Nanobody design against a VapC family toxin

The site on this Bacteroidota type II toxin-antitoxin VapC family toxin combined a short hydrophobic strand with acidic residues, a helix end and polar loops. A binder had to cover the greasy side chains while supplying partners for polar groups taken out of water. All structures and changes in binding described here were computed, and none was measured.

Target: MNYLLDTNILVGYVRDKQFSEKIRKDLNFPNADDLFGISVVSLGELRSLALRRKWGQPKKMDLKSLVEELIILDINSEDIIDKYAEIEAFSQNELAYKPLKTSARNMGKNDLWIAATASVTQAQLVTTDKDFDHLRDYYLDIYFIDVKNY

Starting nanobody: QVQLVESGGGSVQAGGSLRLSCAASGRNFKVYVVAWFRQAPGKERENVAVITPSGGPIYYAESVKGRFTISRDNAKNTVYLQMNSLKPEDTAVYYCAATKILSGYNRIVDAYDYWGQGTQVTVSS

Backbone model:
Amino acid sequence: MNYLLDTNILVGYVRDKQFSEKIRKDLNFPNADDLFGISVVSLGELRSLALRRKWGQPKKMDLKSLVEELIILDINSEDIIDKYAEIEAFSQNELAYKPLKTSARNMGKNDLWIAATASVTQAQLVTTDKDFDHLRDYYLDIYFIDVKNY
Amino acid sequence: QVQLVESGGGSVQAGGSLRLSCAASGRNFKVYVVAWFRQAPGKERENVAVITPSGGPIYYAESVKGRFTISRDNAKNTVYLQMNSLKPEDTAVYYCAATKILSGYNRIVDAYDYWGQGTQVTVSS
């Protein structure tokens, strides 16, 4: 799997035509040669958003069509569970053999699952969020999307 | 919306080889987890092998390990099961199955959304 998309990428893709056009151009998404994925935790967040914002059938169908292009990764594998624990301990500077060079961070739980999934699958994490930056060069290869350029 | 058709089954003597094919139709087969299951008469359907979208096998049943190889060719929308050193105990209807969810449950029948009709493999002693 080449790319893992975080929740904010999918939210932007469904809501903003300029953002979706930029994603299609910059990542060549979708295409025959690359595999794109999403965590089940991001899918849960998107479905919650659709319910809370009372999305109609056209927008629900847009989300469904987008998800049809993606591999869906569950979190119930031992490798992902172990990586979640390691990334959380690292982020809180509680791994003696791998000290964090910046201040300790209390990451969101879904962000920990997303990071663990990208790390285990060796995918580039596509994100608009700088909350993953301390994991660069240790656990993640990050494809950062700067929303100011969209 | 994937349709799966198995082929390559037949009769073979013990020690022989067969190659099963699972041909898929529909969009984006490359993003599917694919598995082979088999069902012998009077027995429950059991998982034989699982392959990821990226083409790596993630599971083989202990009874087939070292003898069977799962592979995929996404350009041809096809998954294969190479069966070597066949035994009479391998006699079964073989099914391919597909799902979009890669999980720790991909060895379980209920994890799969799409199924082929099956192909008979008979291994005589």
């Amino acid at each position: 799997m080449n790319y893992l998309l975080d929740t904010n990428i999918l939210v932007g893709y469904v809501r903003d035509k300029q953002f979706s056009e930029k994603i299609r151009k910059d990542l060549n998404f979708p295409n025959a040669d690359d595999l794109f994925g999403i965590s089940v935790v991001s899918l849960g967040e998107l479905r919650s958003l659709a319910l809370r914002r009372k999305w109609g059938q056209p927008k629900k169908m847009d989300l469904k069509s987008l998800v049809e292009e993606l591999i869906i990764l569950d979190i119930n594998s031992e490798d992902i569970i172990d990586k979640y624990a390691e990334i959380e301990a690292f982020s809180q500077n509680e791994l003696a053999y791998k000290p964090l060079k910046t201040s300790a961070r209390n990451m969101g739980k879904n962000d920990l699952w997303i990071a663990a999934t990208a790390s285990v699958t060796q995918a580039q994490l596509v994100t608009t969020d700088k909350d993953f930056d301390h994991l660069r060069d240790y656990y993640l290869d990050i494809y950062f999307i700067d929303v100011k350029n969209y | 919306q994937v349709q799966l058709v198995e082929s390559g089954g037949g009769s073979v003597q013990a020690g022989g080889s067969l190659r099963l094919s699972c041909a898929a139709s529909g969009r984006n087969f490359k993003v599917y987890v694919v598995a082979w299951f088999r069902q012998a008469p009077g027995k429950e359907r059991e998982n034989v092998a699982v392959i990821t979208p990226s083409g790596g096998p993630i599971y083989y049943a202990e009874s087939v390990k070292g003898r069977f190889t799962i592979s995929r060719d996404n350009a041809k929308n096809t998954v294969y099961l190479q069966m070597n050193s066949l035994k009479p105990e391998d006699t079964a209807v073989y099914y391919c199955a597909a799902t979009k969810i890669l999980s720790g449950y991909n060895r379980i029948v209920d994890a799969y959304d799409y199924w082929g009709q099956g192909t008979q493999v008979t291994v005589s002693s």

Numbering is sequential along each chain, without an antibody scheme. Initially, the binder's CDR3 paired its backbone with target Ile72 and Asp74, while CDR1 and CDR2 covered target Leu35, Leu70 and Ile71. Each design applied swaps to the template, the best binder so far, and they were carried forward only where stated.

Design 1. Where Lys30 to Val, Pro53 to Trp and Tyr105 to Asn were made, predicted affinity fell steeply. Lys30 had hydrogen-bonded to the backbone of target Asn31, Ala32 and Asp34, which a valine side chain cannot do. Pro53 had rested on target Ile71, and Tyr105 on target Asn76. No reliable pose emerged, and no single swap could be blamed.

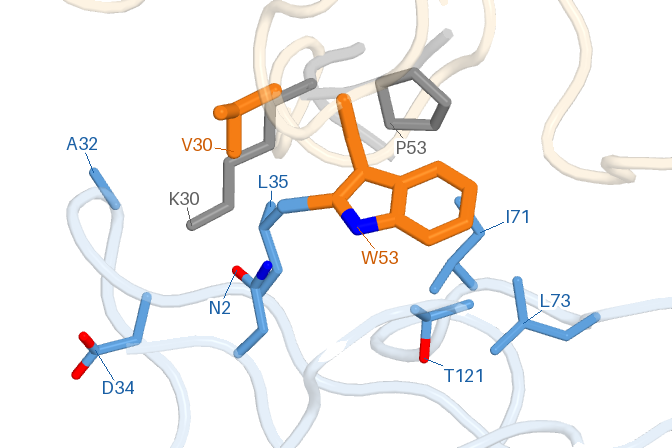
Lys30 to Val and Pro53 to Trp near target Asp34, Leu35 and Ile71, with old side chains gray, new ones orange and target residues blue. Here and below, any dashes link polar atoms that lie close in one sampled model; the description keeps to bonds found in a majority of the models.

Design 2. In the Pro53 to Lys and Leu102 to Ser variant, predicted recognition was far poorer than in the template. Leu102 had formed backbone hydrogen bonds with target Ile72 and Asp74. The new complex was uncertain, but a charge replacing proline beside hydrophobic target Ile71 may have been costly.

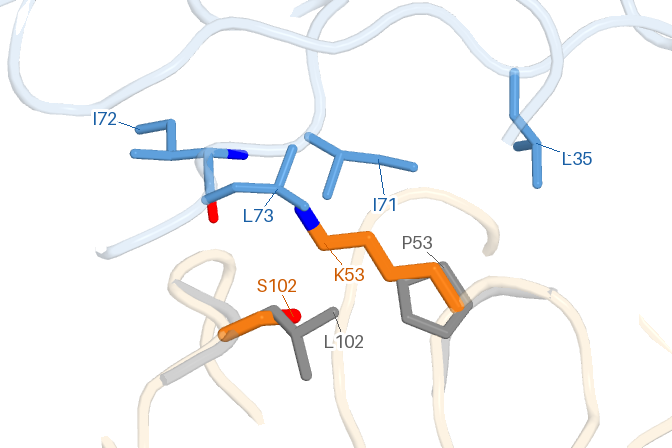
Pro53 to Lys and Leu102 to Ser, overlaid on the earlier pose, near target Ile71 and Ile72.

Design 3. Within the binder, Ser54 to Tyr with Ile101 to Glu greatly decreased predicted affinity. Ser54 had only grazed target Met1 and Leu35, whereas Ile101 had packed against target Ile72. Glutamate might suit that greasy spot near target Asp74 poorly, though no dependable pose supported this.

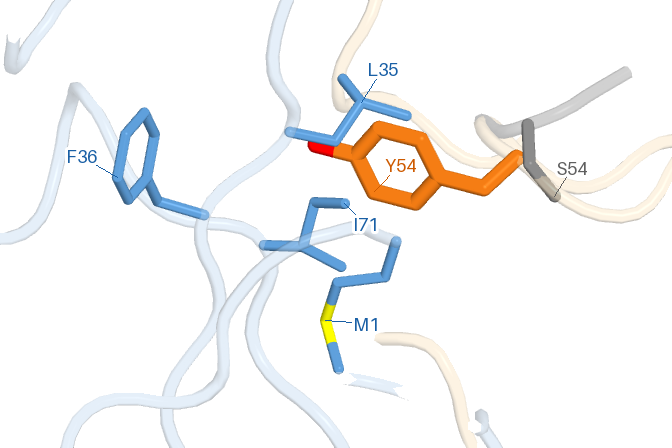
Ser54 to Tyr, overlaid on the earlier pose, near target Met1 and Leu35.

Design 4. Leu102 to Tyr was a probable impairment to predicted binding. The ring may have been hard to accommodate where the binder's backbone paired with target Ile72 and Asp74, but the variant could not be placed with confidence.

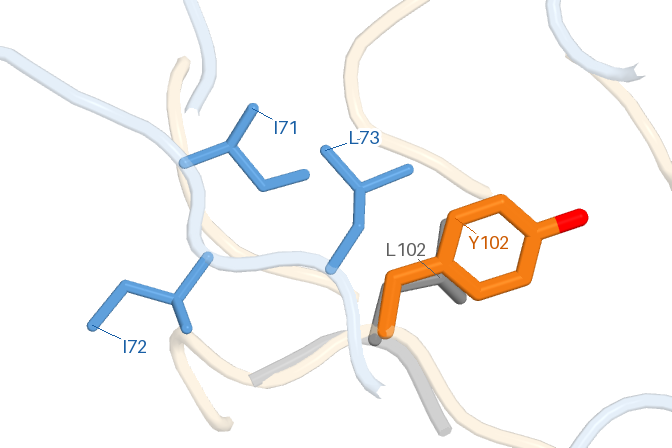
Leu102 to Tyr near target Ile71, Ile72 and Leu73.

Design 5. After Tyr105 to His, the binder was predicted to bind about as before. Packing against target Asn76 gave way to a hydrogen bond with it, apparently an even trade.

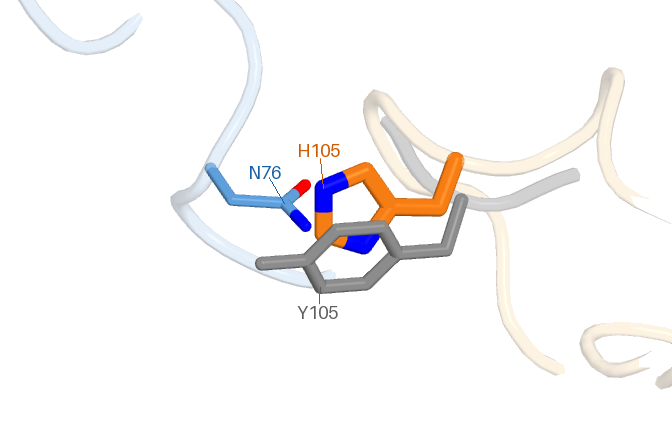
Tyr105 to His beside target Asn76.

Design 6. With Lys100 to Tyr, Ser103 to Arg and Gly104 to Ser, predicted affinity was far lower. Lys100 had donated hydrogen bonds to the backbone of target Val67, Glu68 and Leu70 at the helix end. Ser103 had touched target Asp74, and the Gly104 backbone had bonded to target Asn76. Losing the lysine was one plausible cause, but the pose was unresolved.

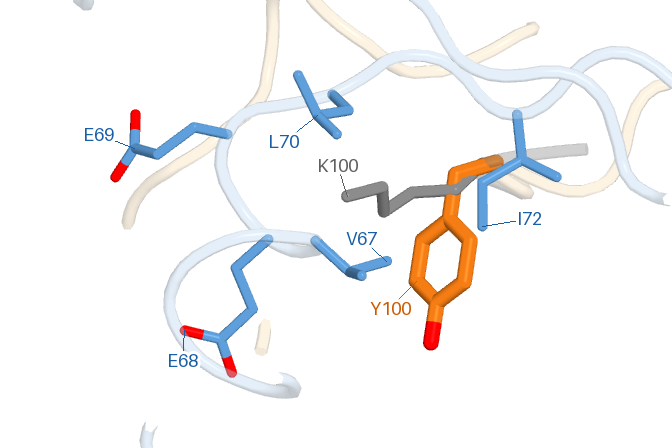
Lys100 to Tyr, overlaid on the earlier pose, near target Val67, Glu68 and Leu70.

Design 7. Where Lys100 to Arg and Ile101 to Met were made, predicted affinity climbed. Arg100 bonded to the backbone of target Val67 and Leu70, no longer Glu68, and added packing on target Ile72. Met101 reached both target Ile72 and Asp74. This wider coverage may have outweighed the lost bonds, including that from binder Lys30 to target Ala32. The pair entered the template.

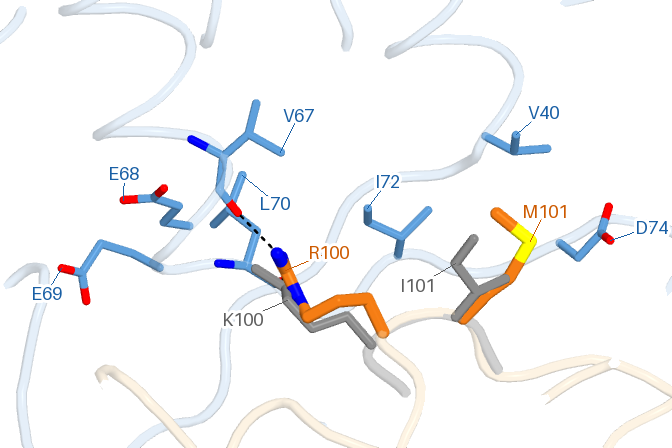
Lys100 to Arg and Ile101 to Met near target Val67, Leu70, Ile72 and Asp74.

Design 8. In the Leu102 to Gln variant, predicted recognition was greatly improved. Glutamine retained the backbone bonds to target Ile72 and Asp74, while binder Tyr105 stopped packing on target Asn76. These contacts did not explain the gain. Gln102 was carried forward.

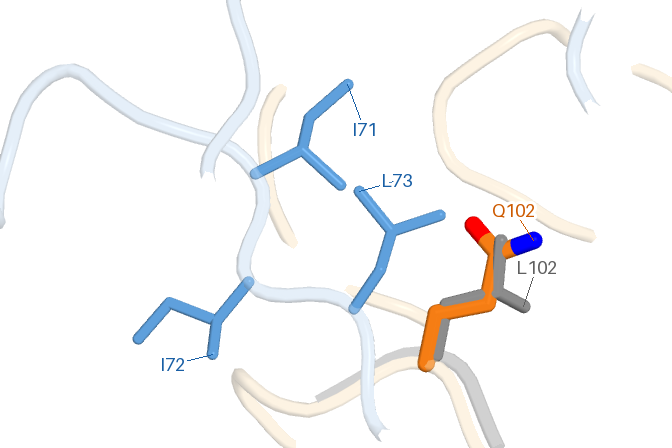
Leu102 to Gln near target Ile71, Ile72 and Leu73.

Design 9. The Val31 to Ala swap sharply decreased the binder's predicted affinity. Valine had packed against target Leu70 and Ile71, which alanine scarcely reached. The lost hydrophobic cover apparently outweighed contacts regained by binder Arg100 with target Ile72 and binder Tyr105 with target Asn76.

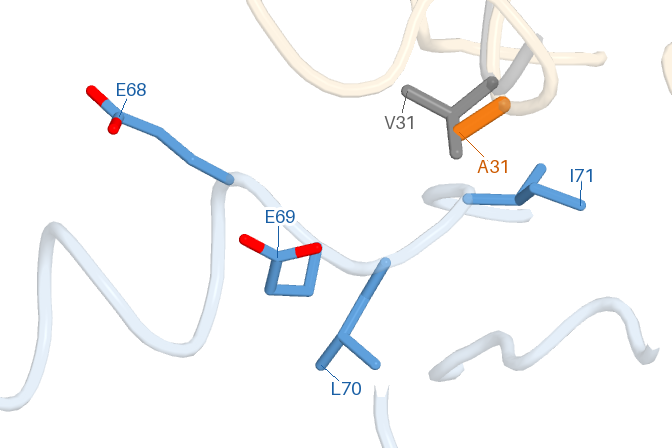
Val31 to Ala beside target Leu70 and Ile71.

Design 10. Gly104 to Asp with Tyr105 to Trp brought a large predicted impairment. Asp104 touched target Ser77 and bonded to the backbone of target Glu78, but glycine's bond to target Asn76 disappeared. Trp105 packed on that asparagine, which tyrosine had only brushed. The lost bond, or an added acid near acidic target residues, may have outweighed the new contacts.

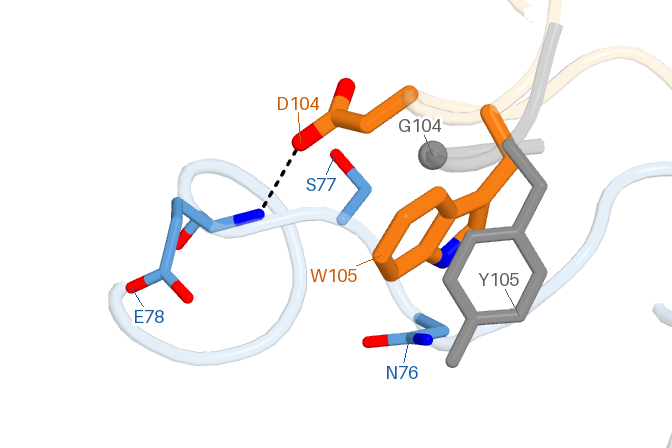
Gly104 to Asp and Tyr105 to Trp near target Asn76, Ser77 and Glu78.

Design 11. After Lys30 to Arg, Gly104 to Ser and Arg107 to Tyr, the binder was expected to bind more loosely. Arg30 added a backbone bond at target Asp34 and packing on target Ala32, and Ser104 added a second bond to target Asn76. Position 107 made no lasting contact either way. The contacts did not account for the decline.

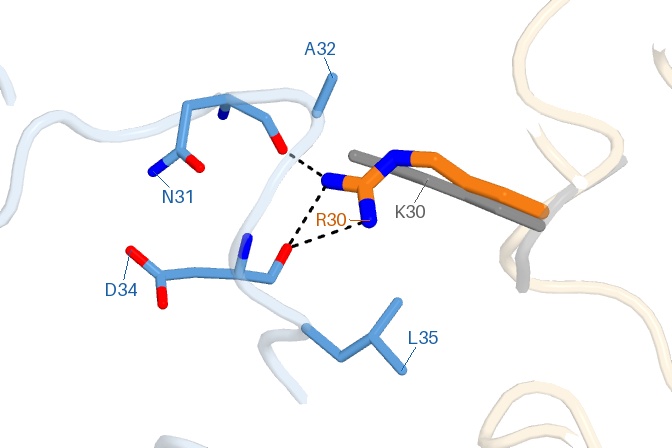
Lys30 to Arg near target Asn31, Ala32, Asp34 and Leu35.

Design 12. For Arg100 to Gly with Ser103 to Arg, predicted affinity was much lower. Glycine removed the side chain that had bonded to target Val67 and Leu70, while arginine added bulk where serine had met target Asp74. Either could have mattered, and no trustworthy pose was found.

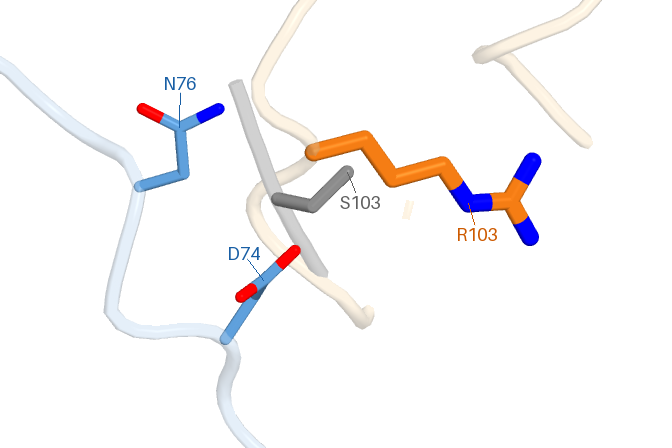
Ser103 to Arg near target Asp74 and Asn76.

Design 13. Where Ser54 to Asn and Ser103 to Asn were made, predicted affinity dropped sharply. Position 54 exchanged a hydrogen bond to the backbone of target Met1 for packing. Asn103 gained a bond to target Asp74, while binder Gly104 switched to bonding with the backbone of target Asn76. The small serines may simply have fitted better.

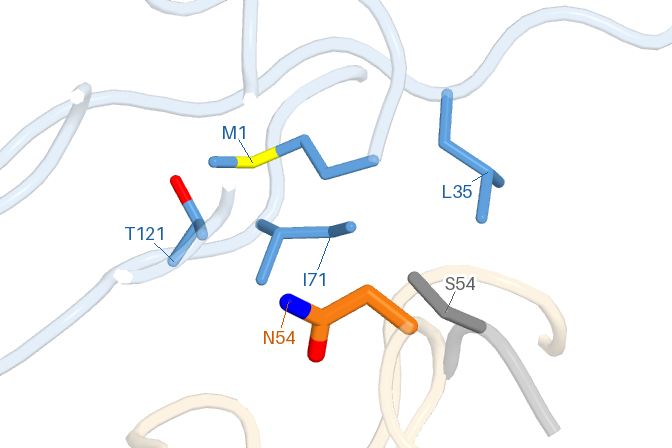
Ser54 to Asn near target Met1, Leu35 and Ile71.

Design 14. In the Lys30 to Arg, Tyr105 to Asn and Asp113 to Asn variant, predicted recognition improved. Arg30 kept lysine's contacts with target Asn31 and Leu35 and added a bond to the backbone of target Asp34. Position 105 still only skimmed target Asn76, and 113 made no persistent contact, although removing its charge might suit an acidic site. Arg30 had also appeared in design 11, so credit remained shared. All three swaps joined the template.

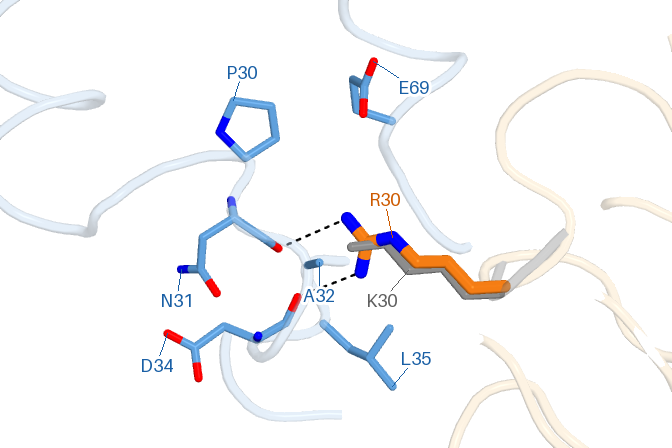
Lys30 to Arg near target Asn31, Asp34 and Leu35.

Design 15. The Arg100 to Glu swap greatly decreased predicted affinity and left the pose uncertain. A carboxylate cannot donate hydrogen bonds to the carbonyls of target Val67 and Leu70, and it was probably repelled by the acidic helix end.

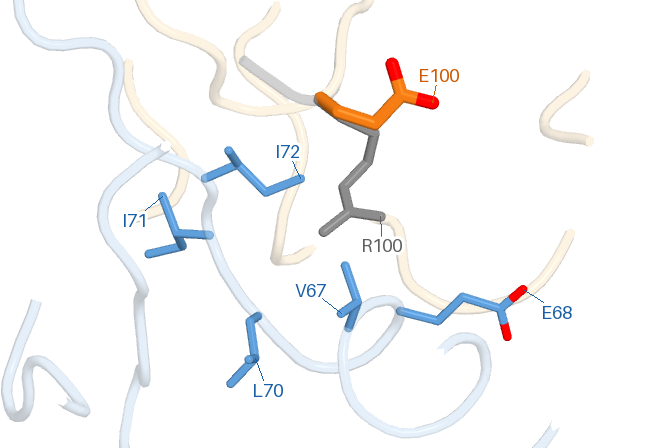
Arg100 to Glu, overlaid on the earlier pose, near target Val67, Glu68 and Leu70.

Design 16. Pro53 to Asp with Arg100 to Pro caused a severe predicted impairment, with no convincing pose. Aspartate put charge where proline had covered target Ile71, and Pro100 had no donor to replace arginine's bonds to target Val67 and Leu70. Both plausibly contributed.

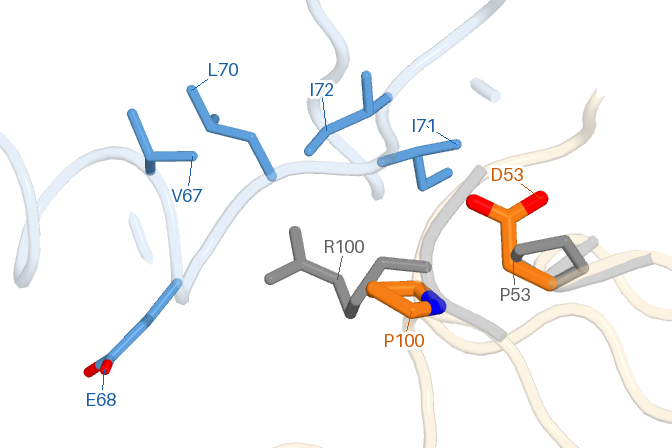
Pro53 to Asp and Arg100 to Pro, overlaid on the earlier pose, near target Val67, Leu70 and Ile71.

Design 17. After Pro53 to Leu and Arg100 to Asn, predicted binding was looser. Leu53 still covered target Ile71, and Asn100 kept the bonds to target Val67 and Leu70 while also engaging Ile72. Binder Ser54 lost target Met1, binder Met101 lost target Asp74, and CDR1 contacts shifted. Loss of arginine's charge or proline's rigidity may have been responsible.

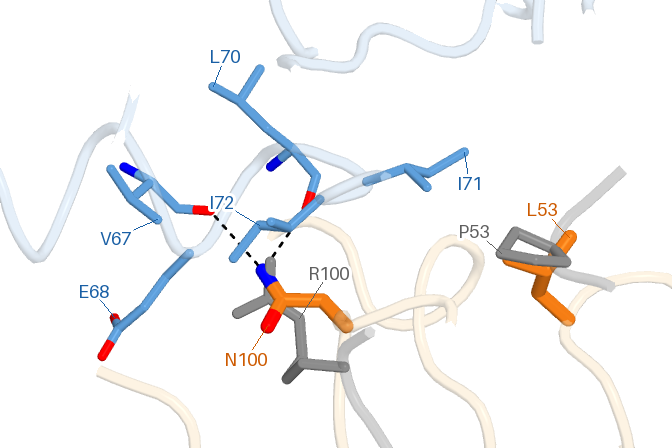
Pro53 to Leu and Arg100 to Asn near target Val67, Leu70 and Ile71.

Design 18. With Gln102 to Leu, predicted affinity was lower. Backbone pairing with target Ile72 and Asp74 persisted, binder Arg100 gained packing on target Glu68, and binder Ser54 lost its bond to target Met1. The reversal confirmed the computed preference seen in design 8 without explaining it.

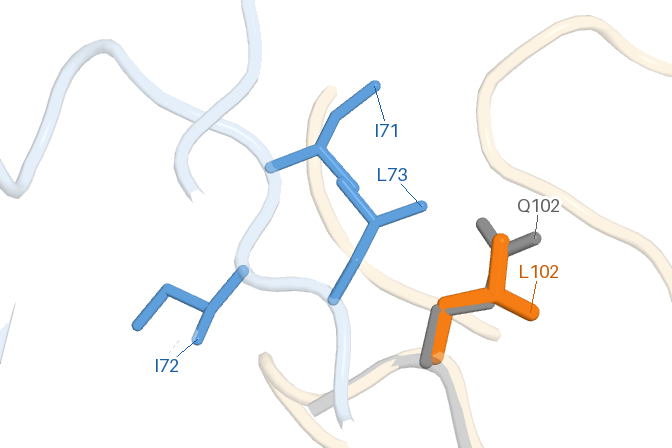
Gln102 to Leu near target Ile71, Ile72 and Leu73.

Design 14 was the best overall, with a confidently modelled interface and far better predicted binding than the start. It carried Arg30, Arg100, Met101, Gln102, Asn105 and Asn113.

Final nanobody: QVQLVESGGGSVQAGGSLRLSCAASGRNFRVYVVAWFRQAPGKERENVAVITPSGGPIYYAESVKGRFTISRDNAKNTVYLQMNSLKPEDTAVYYCAATRMQSGNNRIVDAYNYWGQGTQVTVSS

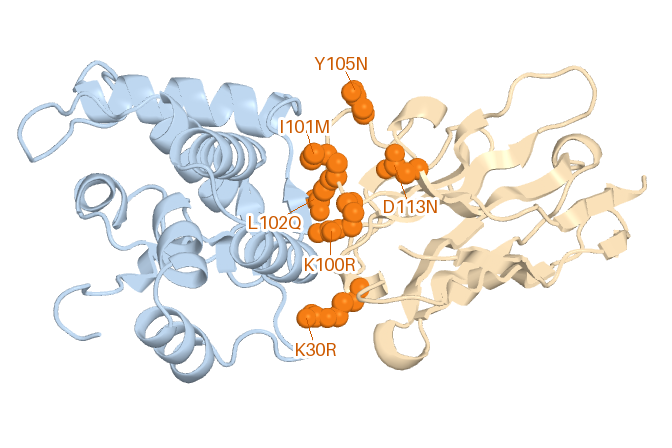
The final complex, with the target pale blue, the binder pale orange and side chains differing from the start as orange spheres.

The predictions favored a CDR3 that paired its backbone with target Ile72 and Asp74, with glutamine at 102 over leucine or tyrosine. They favored a positive hydrogen-bond donor at binder position 100 for the helix end, and a flexible hydrophobic residue at 101 over target Val40, Ile72 and Asp74, although Arg100 and Met101 were introduced only together. Binder Val31 and Pro53 supplied nonpolar cover for target Leu70 and Ile71. Binder Arg30 donated bonds to the target's Asn31 to Asp34 loop, and binder Arg27 formed a salt bridge with target Glu68.

The clearest things to avoid, by prediction, were an acid at binder position 100 and a smaller side chain at 31. Replacing binder Pro53 or enlarging Ser54, Ser103 or Gly104 also fared poorly, though always alongside other swaps, while position 105 appeared more tolerant.